# Tuning a nanobody against a TetR-family regulator

The surface covered by this nanobody is mostly helical. It runs along the target's first helix, which is rich in acidic side chains, onto a short alanine-rich helix nearby, and across to parts of two later helices. The target is a TetR-family transcriptional regulator from Thiohalorhabdus denitrificans, and the sequence used may represent only one domain.

Target sequence: MGRLSSAREELITTAADELWQGSYGSVGVGALCSAAGVKRGSFYYFFDSKDDLVLAALEHSWERMQAQFERVLGDESVPPLQRLPRFFDAVAEMHDRVRQESGHVPGCPFGNLSVELGNFHDPIRERVADIFRRATAHFAGLLRAAHAAGEIPLESPEEAERRAEQIFGAMQGAQVLAKTHADPDAIRRMAPVAVAIARGDAES

Starting nanobody: QVQLQESGGGLVQAGGSLRLSCAVSGINIFGYRMYWYRQAPGKQRELVAIIGMMGDTIYADSAKGRFTISRDNTKNTVYLQMDNLKPEDTAVYYCNARSLKGDYWGQGTQVTVSS

Co-folded model of the target and the binder:
């Protein structure tokens, strides 16, 4: 029945939105069902628990973010190293729009959950850790492309992974600052630092 | 106070188009998922379309391929573009803003599709 198939989608997208604007602790099954316009029995038809829904919502949010990684970091019309500041700009621009429309900067949905649940919720923590590895892999792939194009020195595959993790950490830290100060420019100011990391300059 | 005001309804021939608007005051729609529902006489209210905070959309089967929901957060307004209208689309159309913070409804706008 079409109503049951749309109910699952309604729950997942509602949870993704509410987690991003709020927190894991601020969403309950009853509240999510009400916000999605879905009866509680329909929830338990699709999901065993709040955590199962949250895991599906995280994958949904990742699919949106992965498309952004592929679009910007995978843009073969732009030299690899130049894609990095473009990615930082794209993230900052999204936060600019949100701040202009709401007065606040929400930050990274995955980073937010990592801070809230990192010590307490193994299934959610493990999924966020996996998502962080996927995001870091995009930066590592960019660094290998930049090296192949002669733009940066790279002494080993392990160096690419390490710099990618540093760049991702810089992006996460910048988003925390942008959120806390309602200032997306914190993300833009990090772009030159990310480029320096990509070149290996931050290691000296 | 929160108000949702629908407009753009009216009488249209089958095959025609209408664009509904929902102007919102008292809240910033950015923090809300926005919905269109409809209710024909003697029938239960049914979902037509949803647009999430990030712009992702969900359509009822009856609306897919013919209707397009959109939002303009800078104008605090949600739209429903309805194309290739059919007599069975005749209903009062309601705008709804929903989040964990609140659940707000407009008064509705009549859409009548003549054969």
């Amino acid at each position: 029945m079409g109503r049951l198939s749309s109910a699952r989608e309604e729950l997942i997208t509602t949870a993704a939105d509410e987690l991003w604007q709020g927190s894991y602790g601020s969403v309950g099954v009853g509240a999510l069902c009400s916000a999605a316009g879905v009866k509680r029995g329909s929830f338990y038809y699709f999901f065993d628990s709040k955590d199962d829904l949250v895991l599906a919502a995280l994958e949904h949010s990742w699919e949106r973010m992965q498309a952004q990684f592929e679009r910007v970091l995978g843009d073969e019309s732009v030299p690899p190293l130049q894609r990095l500041p473009r990615f930082f700009d794209a993230v900052a621009e999204m936060h600019d729009r949100v701040r202009q429309e709401s007065g606040h900067v929400p930050g990274c949905p995955f980073g937010n959950l990592s801070v809230e649940l990192g010590n307490f919720h193994d299934p959610i923590r493990e999924r966020v850790a996996d998502i962080f590895r996927r995001a870091t892999a995009h930066f590592a792939g960019l660094l290998r492309a930049a090296h192949a194009a002669g733009e940066i020195p790279l002494e080993s595959p392990e160096e690419a992974e390490r710099r990618a993790e540093q760049i991702f950490g810089a992006m996460q830290g910048a988003q925390v600052l942008a959120k806390t100060h309602a200032d997306p420019d914190a993300i833009r100011r990090m772009a030159p630092v990310a480029v320096a990391i990509a070149r290996g300059d931050a290691e000296s | 106070q929160v108000q949702l005001q629908e407009s753009g309804g009216g009488l249209v021939q089958a095959g025609g188009s209408l664009r509904l608007s929902c102007a919102v005051s008292g809240i910033n729609i950015f923090g809300y998922r926005m919905y269109w529902y409809r209710q024909a006489p003697g029938k239960q209210r049914e979902l037509v379309a949803i647009i999430g905070m990030m712009g992702d959309t969900i359509y009822a089967d009856s609306a897919k391929g013919r209707f397009t929901i959109s939002r303009d957060n800078t104008k605090n307004t949600v739209y429903l573009q309805m194309d290739n209208l059919k007599p069975e689309d005749t209903a009062v159309y309601y705008c709804n803003a929903r989040s964990l913070k609140g659940d707000y409804w407009g008064q509705g706008t009549q859409v009548t599709v003549s054969s």

Residues are numbered sequentially along each chain, without an antibody numbering scheme. Every structure and binding outcome here was computed, and none was measured. At each step, a mutation was made in the working design, the best nanobody up to that point, and judged against it.

## Step 1: Y35I

Y35I, in CDR1, improved predicted binding relative to the starting nanobody. The binder's Tyr35 had formed a hydrogen bond with the backbone of target Ala35, whereas the isoleucine made no steady contact with the target.

The gains appeared elsewhere. Binder Arg33 let go of target Thr13 and took over the bond to the Ala35 backbone, while binder Met54 came to rest against target Met94, and binder Arg98 against target Gly37. Removing the bulky ring may have let the neighboring side chains settle more favorably. Y35I was carried forward.

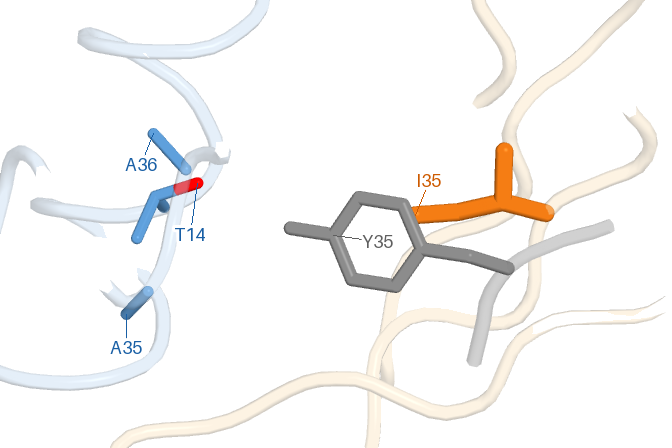
Y35I near target Thr14, Ala35 and Ala36, with the old side chain in gray, the new one in orange and target residues in blue. Throughout, dashed lines are the polar contacts of just the one model drawn; the discussion ignores those that don't recur across predictions.

## Step 2: L100I

Under L100I, in CDR3, the predicted affinity moved upward. The binder's Leu100 had made a backbone hydrogen bond to target Glu18 and lain against Glu18, Val27, Ala31 and Ala35. Isoleucine kept that bond and the packing with Glu18 and Ala31, but no longer reached Val27 or Ala35.

The contacts alone do not explain the gain. Isoleucine branches closer to the backbone, and may have steadied the loop in a suitable shape. L100I joined Y35I in the working design.

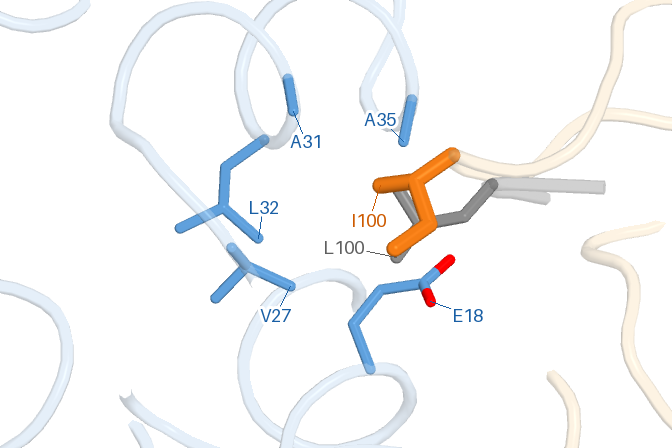
L100I beside target Glu18, Val27, Ala31, Leu32 and Ala35.

## Step 3: M54R

The binder bearing M54R, in CDR2, performed about like the working design in the prediction. Its Met54 had nestled against target Trp20 and Arg64. Arginine preserved this packing and added a salt bridge to target Asp17 and hydrogen bonds to Ser61 and the Ala16 backbone. Binder Phe30 also picked up a contact with target Gln21.

However, the new positive charge lay close to target Arg64. That repulsion, along with the cost of stripping water from a charged group, plausibly canceled the gains. Methionine was retained.

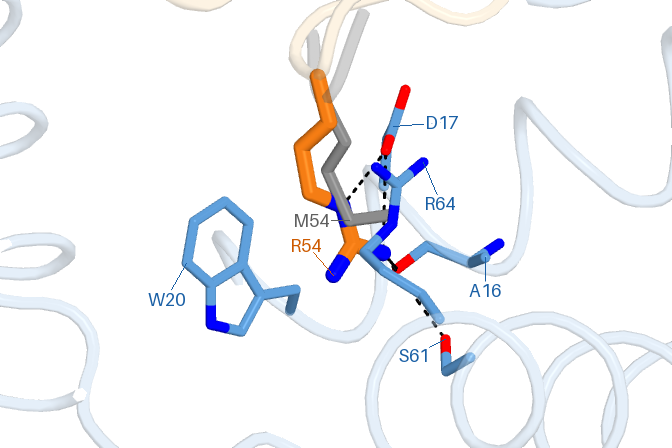
M54R among target Ala16, Asp17, Trp20, Ser61 and Arg64.

## Step 4: I58P

I58P, also in CDR2, sharply reduced predicted binding. The binder's Ile58 had rested on Glu9 and Glu10 in the target's first helix. Although glutamate ends in a charge, its hydrocarbon stem offers a surface for a nonpolar partner.

With proline, no reliable bound arrangement emerged. Its ring has less reach and removes a backbone hydrogen-bond donor, so it may have disturbed both the packing and the local strand. The mutation was discarded.

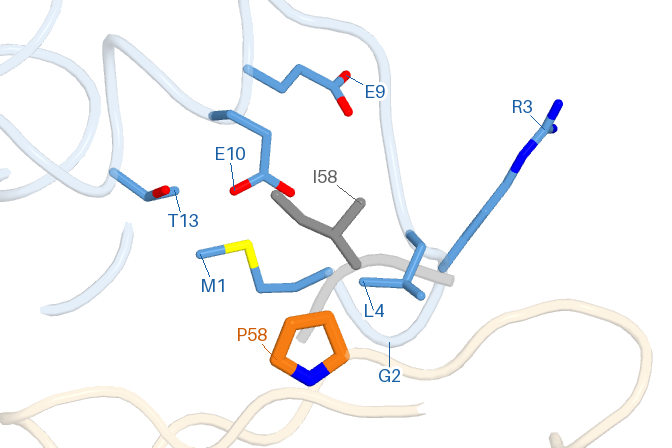
I58P with target Glu9, Glu10, Thr13 and residues at the start of the target chain.

## Step 5: I100Y

Under I100Y, the computed affinity dropped steeply. Binder Ile100 had fitted against target Glu18 and Ala31, with its backbone bonded to Glu18. The tyrosine variant could not be placed on the target with confidence.

Since leucine and isoleucine had both been accommodated, a reasonable inference is that this site suits a medium aliphatic side chain and has little room for a long, rigid ring. Ile100 stayed.

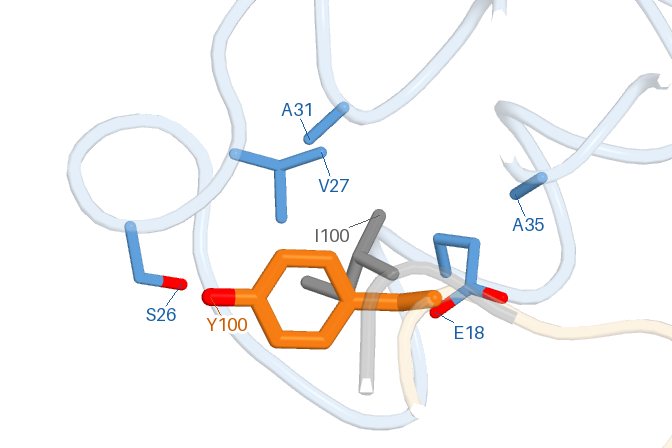
I100Y near target Glu18, Ser26, Val27, Ala31 and Ala35.

## Step 6: F30N

The binder bearing F30N, in CDR1, fell far short of the working design in predicted binding. Its Phe30 had covered target Val98, Glu101 and Ser102 at the end of a helix. Asparagine still touched Glu101 and Ser102, and even formed a hydrogen bond to the Glu101 backbone, but it lost Val98.

The new bond was apparently a poor exchange for a broad nonpolar face shielding that valine from water. Phenylalanine was kept.

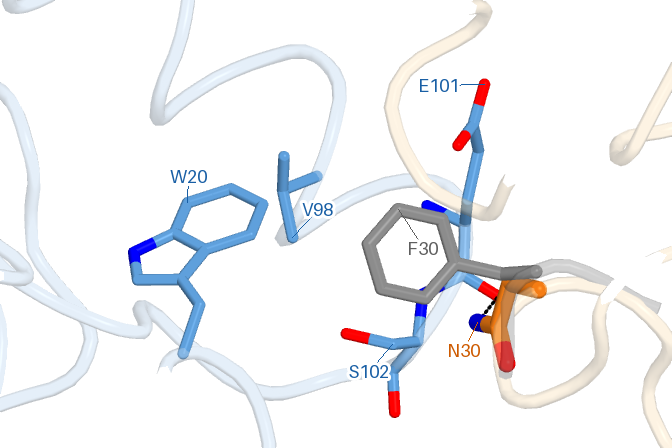
F30N beside target Trp20, Val98, Glu101 and Ser102.

## Step 7: R33Y

R33Y, in CDR1, greatly weakened predicted binding. Binder Arg33 had lain against target Thr14 and made hydrogen bonds to both Thr14 and the Ala35 backbone, linking two helices. With tyrosine, the modelled complex became too uncertain to interpret.

Tyrosine probably could not reproduce arginine's flexible reach or its spread of hydrogen-bond donors. Giving up a positive charge beside the acidic first helix may also have hurt. Arg33 remained in place.

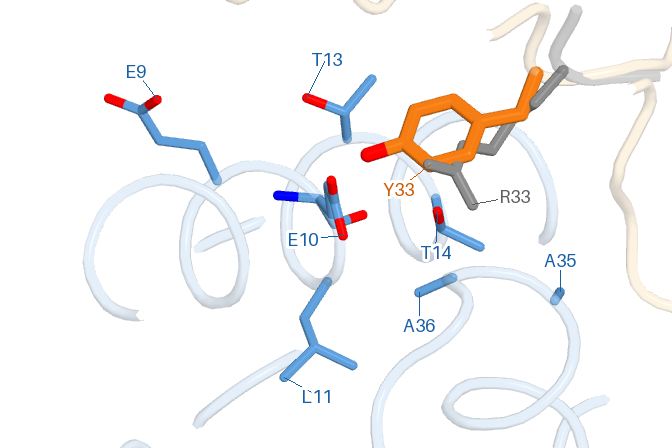
R33Y near target Glu9, Glu10, Leu11, Thr13, Thr14, Ala35 and Ala36.

## Step 8: T57Y

Under T57Y, in CDR2, the predicted affinity moved downward. The binder's Thr57 had only grazed target Glu9, and tyrosine found no lasting contact at all.

So small a change in contacts does not account for the loss. Threonine favors strand conformations and may have helped position the adjacent Ile58, though that is conjecture. The mutation was set aside.

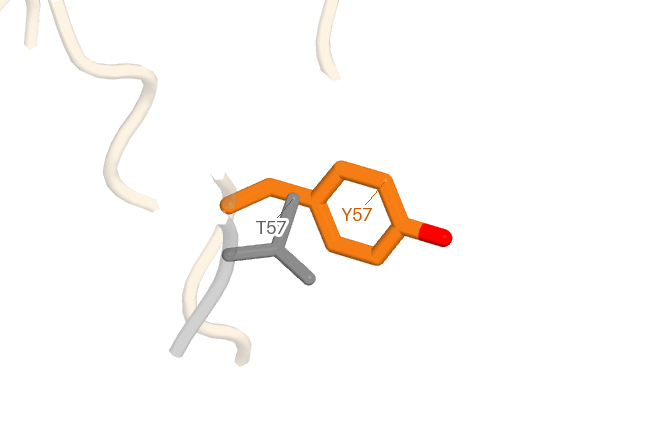
T57Y, with no target residue close enough to be drawn.

## Step 9: I58Q

The binder bearing I58Q underperformed the working design by a wide margin in the prediction. Where binder Ile58 had sat against target Glu9 and Glu10, glutamine gave no trustworthy docking.

An amide might seem a natural partner for glutamates, but the original contact was one of packing. Glutamine is more polar and more flexible, and likely presented a poorer surface to it. The working design was unchanged.

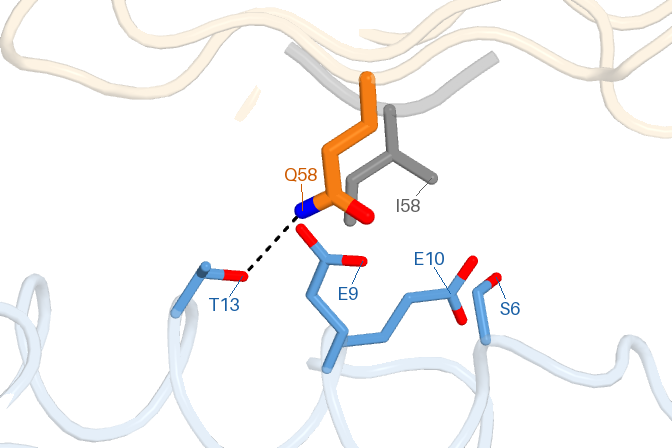
I58Q beside target Ser6, Glu9, Glu10 and Thr13.

## Step 10: N28Q

N28Q, in CDR1, did essentially nothing to predicted binding. Binder Asn28 had formed a hydrogen bond with the backbone of target Glu101. Glutamine, longer by a methylene group, gave up that bond and leaned on target Ser102.

At the rim of an interface, where water competes for polar groups, these alternatives may be worth about the same. Asn28 was retained.

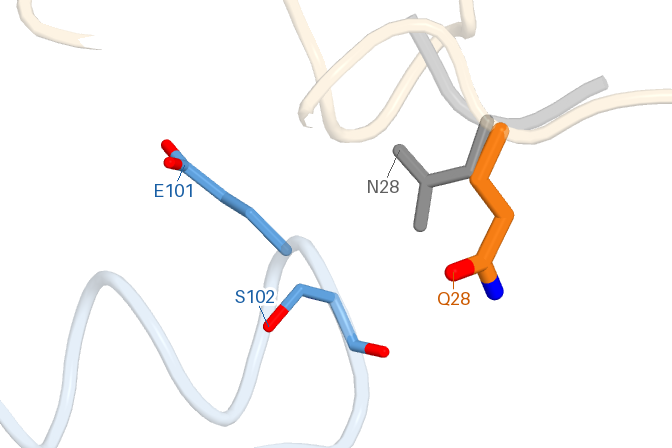
N28Q next to target Glu101 and Ser102.

## Step 11: F30L

Under F30L, the expected affinity fell a long way. Binder Phe30 had spanned target Val98, Glu101 and Ser102, but the leucine variant settled into no convincing position on the target.

Leucine is nonpolar, so hydrophobicity alone was evidently insufficient. Taken with F30N, this suggests that the patch favors the size and flat shape of the aromatic ring. Phe30 stayed.

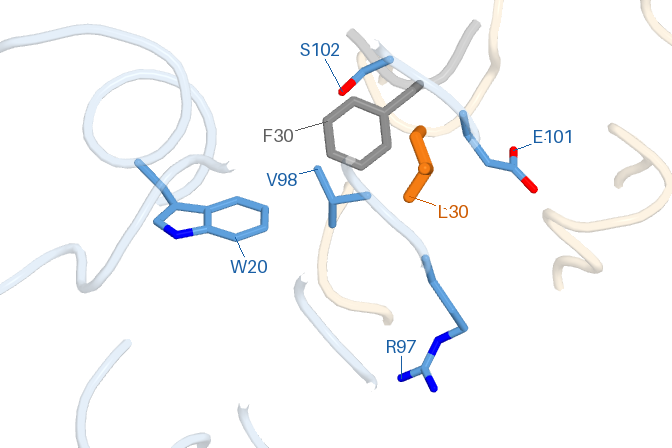
F30L near target Trp20, Arg97, Val98, Glu101 and Ser102.

## Step 12: G31D

The binder bearing G31D, in CDR1, was predicted to perform much like the working design. Its Gly31 had just brushed target Gln21, and aspartate did no more than that.

The position apparently had room for a side chain, but this short, charged one found no useful partner. The mutation was not adopted.

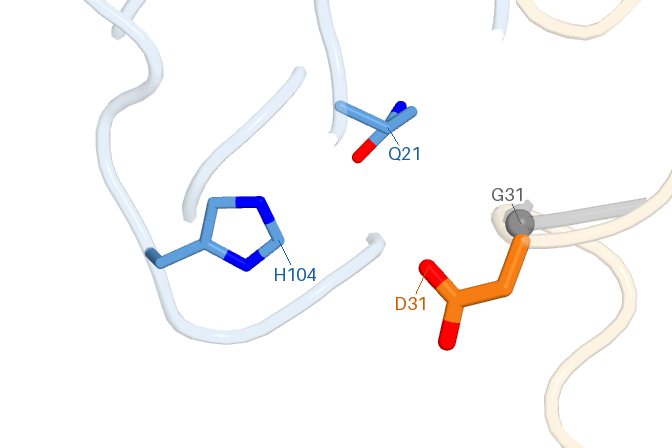
G31D near target Gln21 and His104.

## Step 13: I58V

I58V severely reduced predicted binding. Binder Ile58 had packed against target Glu9 and Glu10, and with valine the complex could no longer be modelled confidently.

Valine keeps isoleucine's branching and nonpolar character but is a carbon shorter. The result suggests that reaching the glutamates required the full length of the side chain. Isoleucine was kept.

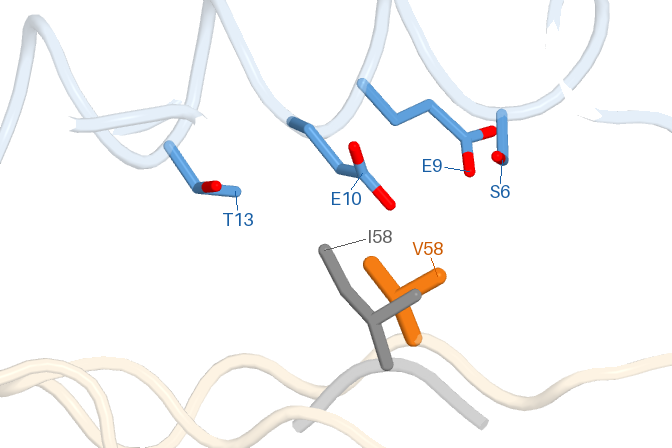
I58V beside target Ser6, Glu9, Glu10 and Thr13.

## Step 14: S99T

Under S99T, in CDR3, the computed affinity declined sharply. Binder Ser99 had made only glancing contact with target Glu18 and Ala35, yet the threonine variant yielded no dependable bound structure.

Those faint contacts do not explain such a large effect. The added methyl group may have crowded the loop or shifted its backbone, displacing the flanking Arg98 and Ile100. Serine remained.

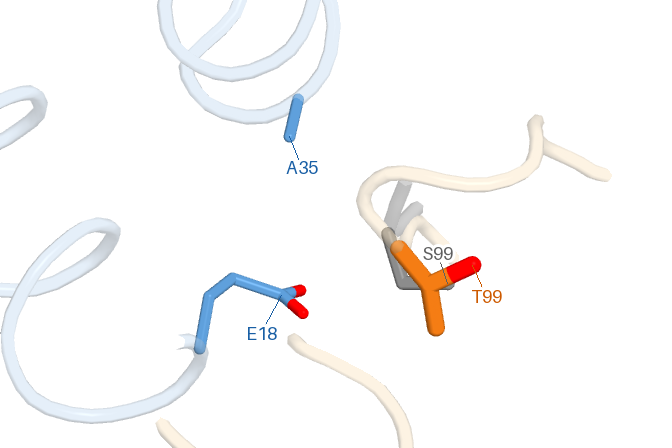
S99T near target Glu18 and Ala35.

## Step 15: R98Y

The binder bearing R98Y, in CDR3, fared far worse than the working design in the prediction. Its Arg98 had lain against target Ala35 and Gly37, where the short helix ends in a loop. With tyrosine, the binder's placement was unresolved.

Arginine had contributed packing here, without a salt bridge. Its flexible chain could perhaps follow this surface in a way that a stiff ring could not, although the loss of charge may also have mattered. Arg98 was retained.

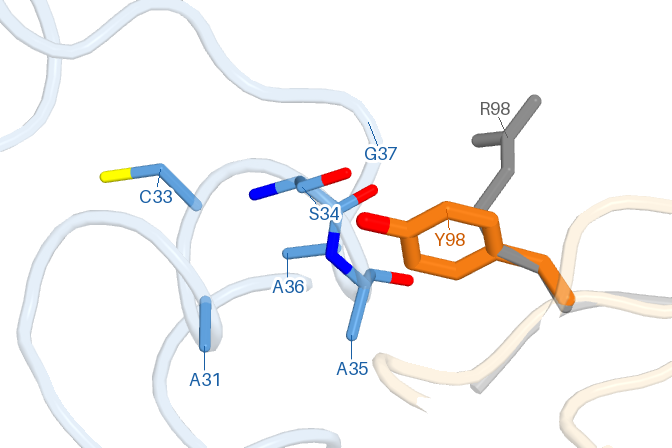
R98Y, with the variant laid onto the earlier design's pose, near target Ala31 and Cys33 through Gly37.

## Step 16: I58L

I58L reduced predicted binding, though less drastically than the other replacements at this position. Binder Ile58 had contacted both Glu9 and Glu10 of the target, whereas leucine held on to Glu10 alone.

The two side chains have the same size and differ in where they branch. Together with proline, glutamine and valine, this points to a site that depends on length, nonpolar character and shape all at once. Ile58 again stayed.

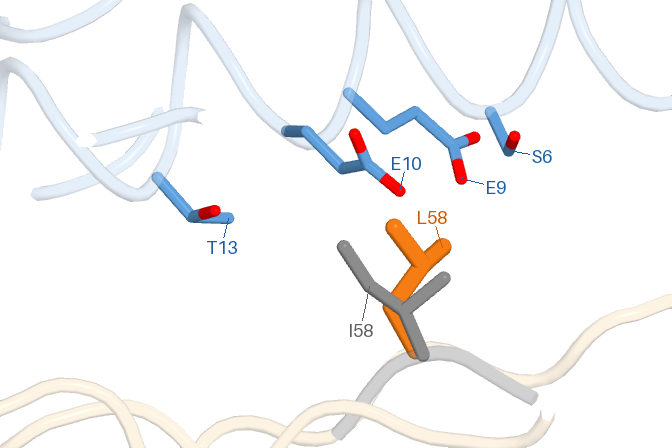
I58L beside target Ser6, Glu9, Glu10 and Thr13.

## Step 17: G31F

Under G31F, the predicted affinity rose. Binder Gly31 had scarcely met target Gln21, but phenylalanine packed against Gln21, Ser102 and His104.

The ring appears to have filled vacant space between the first helix and the region already gripped by binder Phe30. Aspartate had made no difference here, which suggests that the benefit came from a large, flat side chain able to reach across the gap. G31F was carried forward.

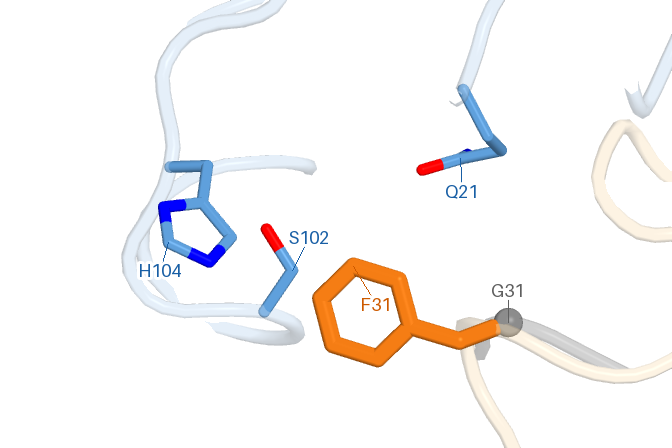
G31F among target Gln21, Ser102 and His104.

## The final design

The best design combined Y35I, L100I and G31F. It was predicted to bind far better than the starting nanobody, although its modelled interface was only moderately confident.

Final nanobody: QVQLQESGGGLVQAGGSLRLSCAVSGINIFFYRMIWYRQAPGKQRELVAIIGMMGDTIYADSAKGRFTISRDNTKNTVYLQMDNLKPEDTAVYYCNARSIKGDYWGQGTQVTVSS

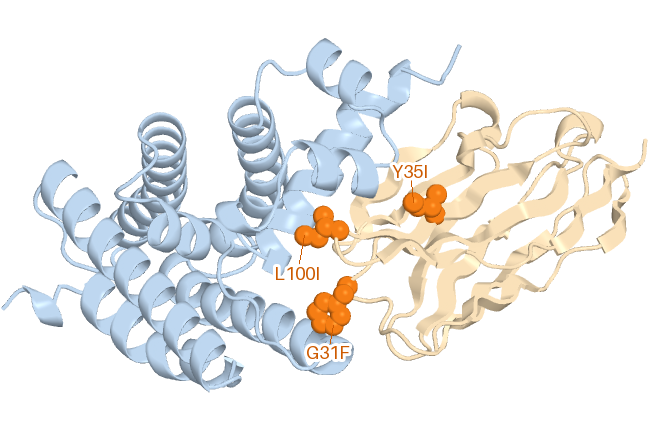
The whole final complex, with the target in pale blue, the binder in pale orange and the side chains that differ from the start as orange spheres.

## What this target wants from a binder

The predictions favor closely fitted packing, even though much of this surface is polar. In CDR1, they favor aromatic rings at binder positions 30 and 31, with Phe30 over target Val98, Glu101 and Ser102, and Phe31 against Gln21, Ser102 and His104. Along the first helix, they favor binder Ile58 on target Glu9 and Glu10, binder Arg33 bonded to Thr14, and binder Ile100 between Glu18 and Ala31. Flexible Arg98 and small Ser99 complete the CDR3 contact beside target Ala35, while binder position 35 did better as isoleucine than as tyrosine, despite losing its direct contact.

The final model also had binder Met53 against target Asp17 and Gln21, Met54 against Trp20 and Arg64, Asp56 paired with His60 and Arg64, Ile50 on Glu10, and Asn28 and Asn73 bonded to Glu101. Of these binder positions, only 28 and 54 were varied, and each tolerated its replacement without gaining from it.

The predictions argue against shrinking Phe30, against even conservative changes at Ile58 or Ser99, and against tyrosine at binder positions 33, 57, 98 or 100. Extra hydrogen bonds did not help when they came with lost nonpolar packing or a like charge nearby. Added bulk was favored where there seemed to be open space and a target surface within reach.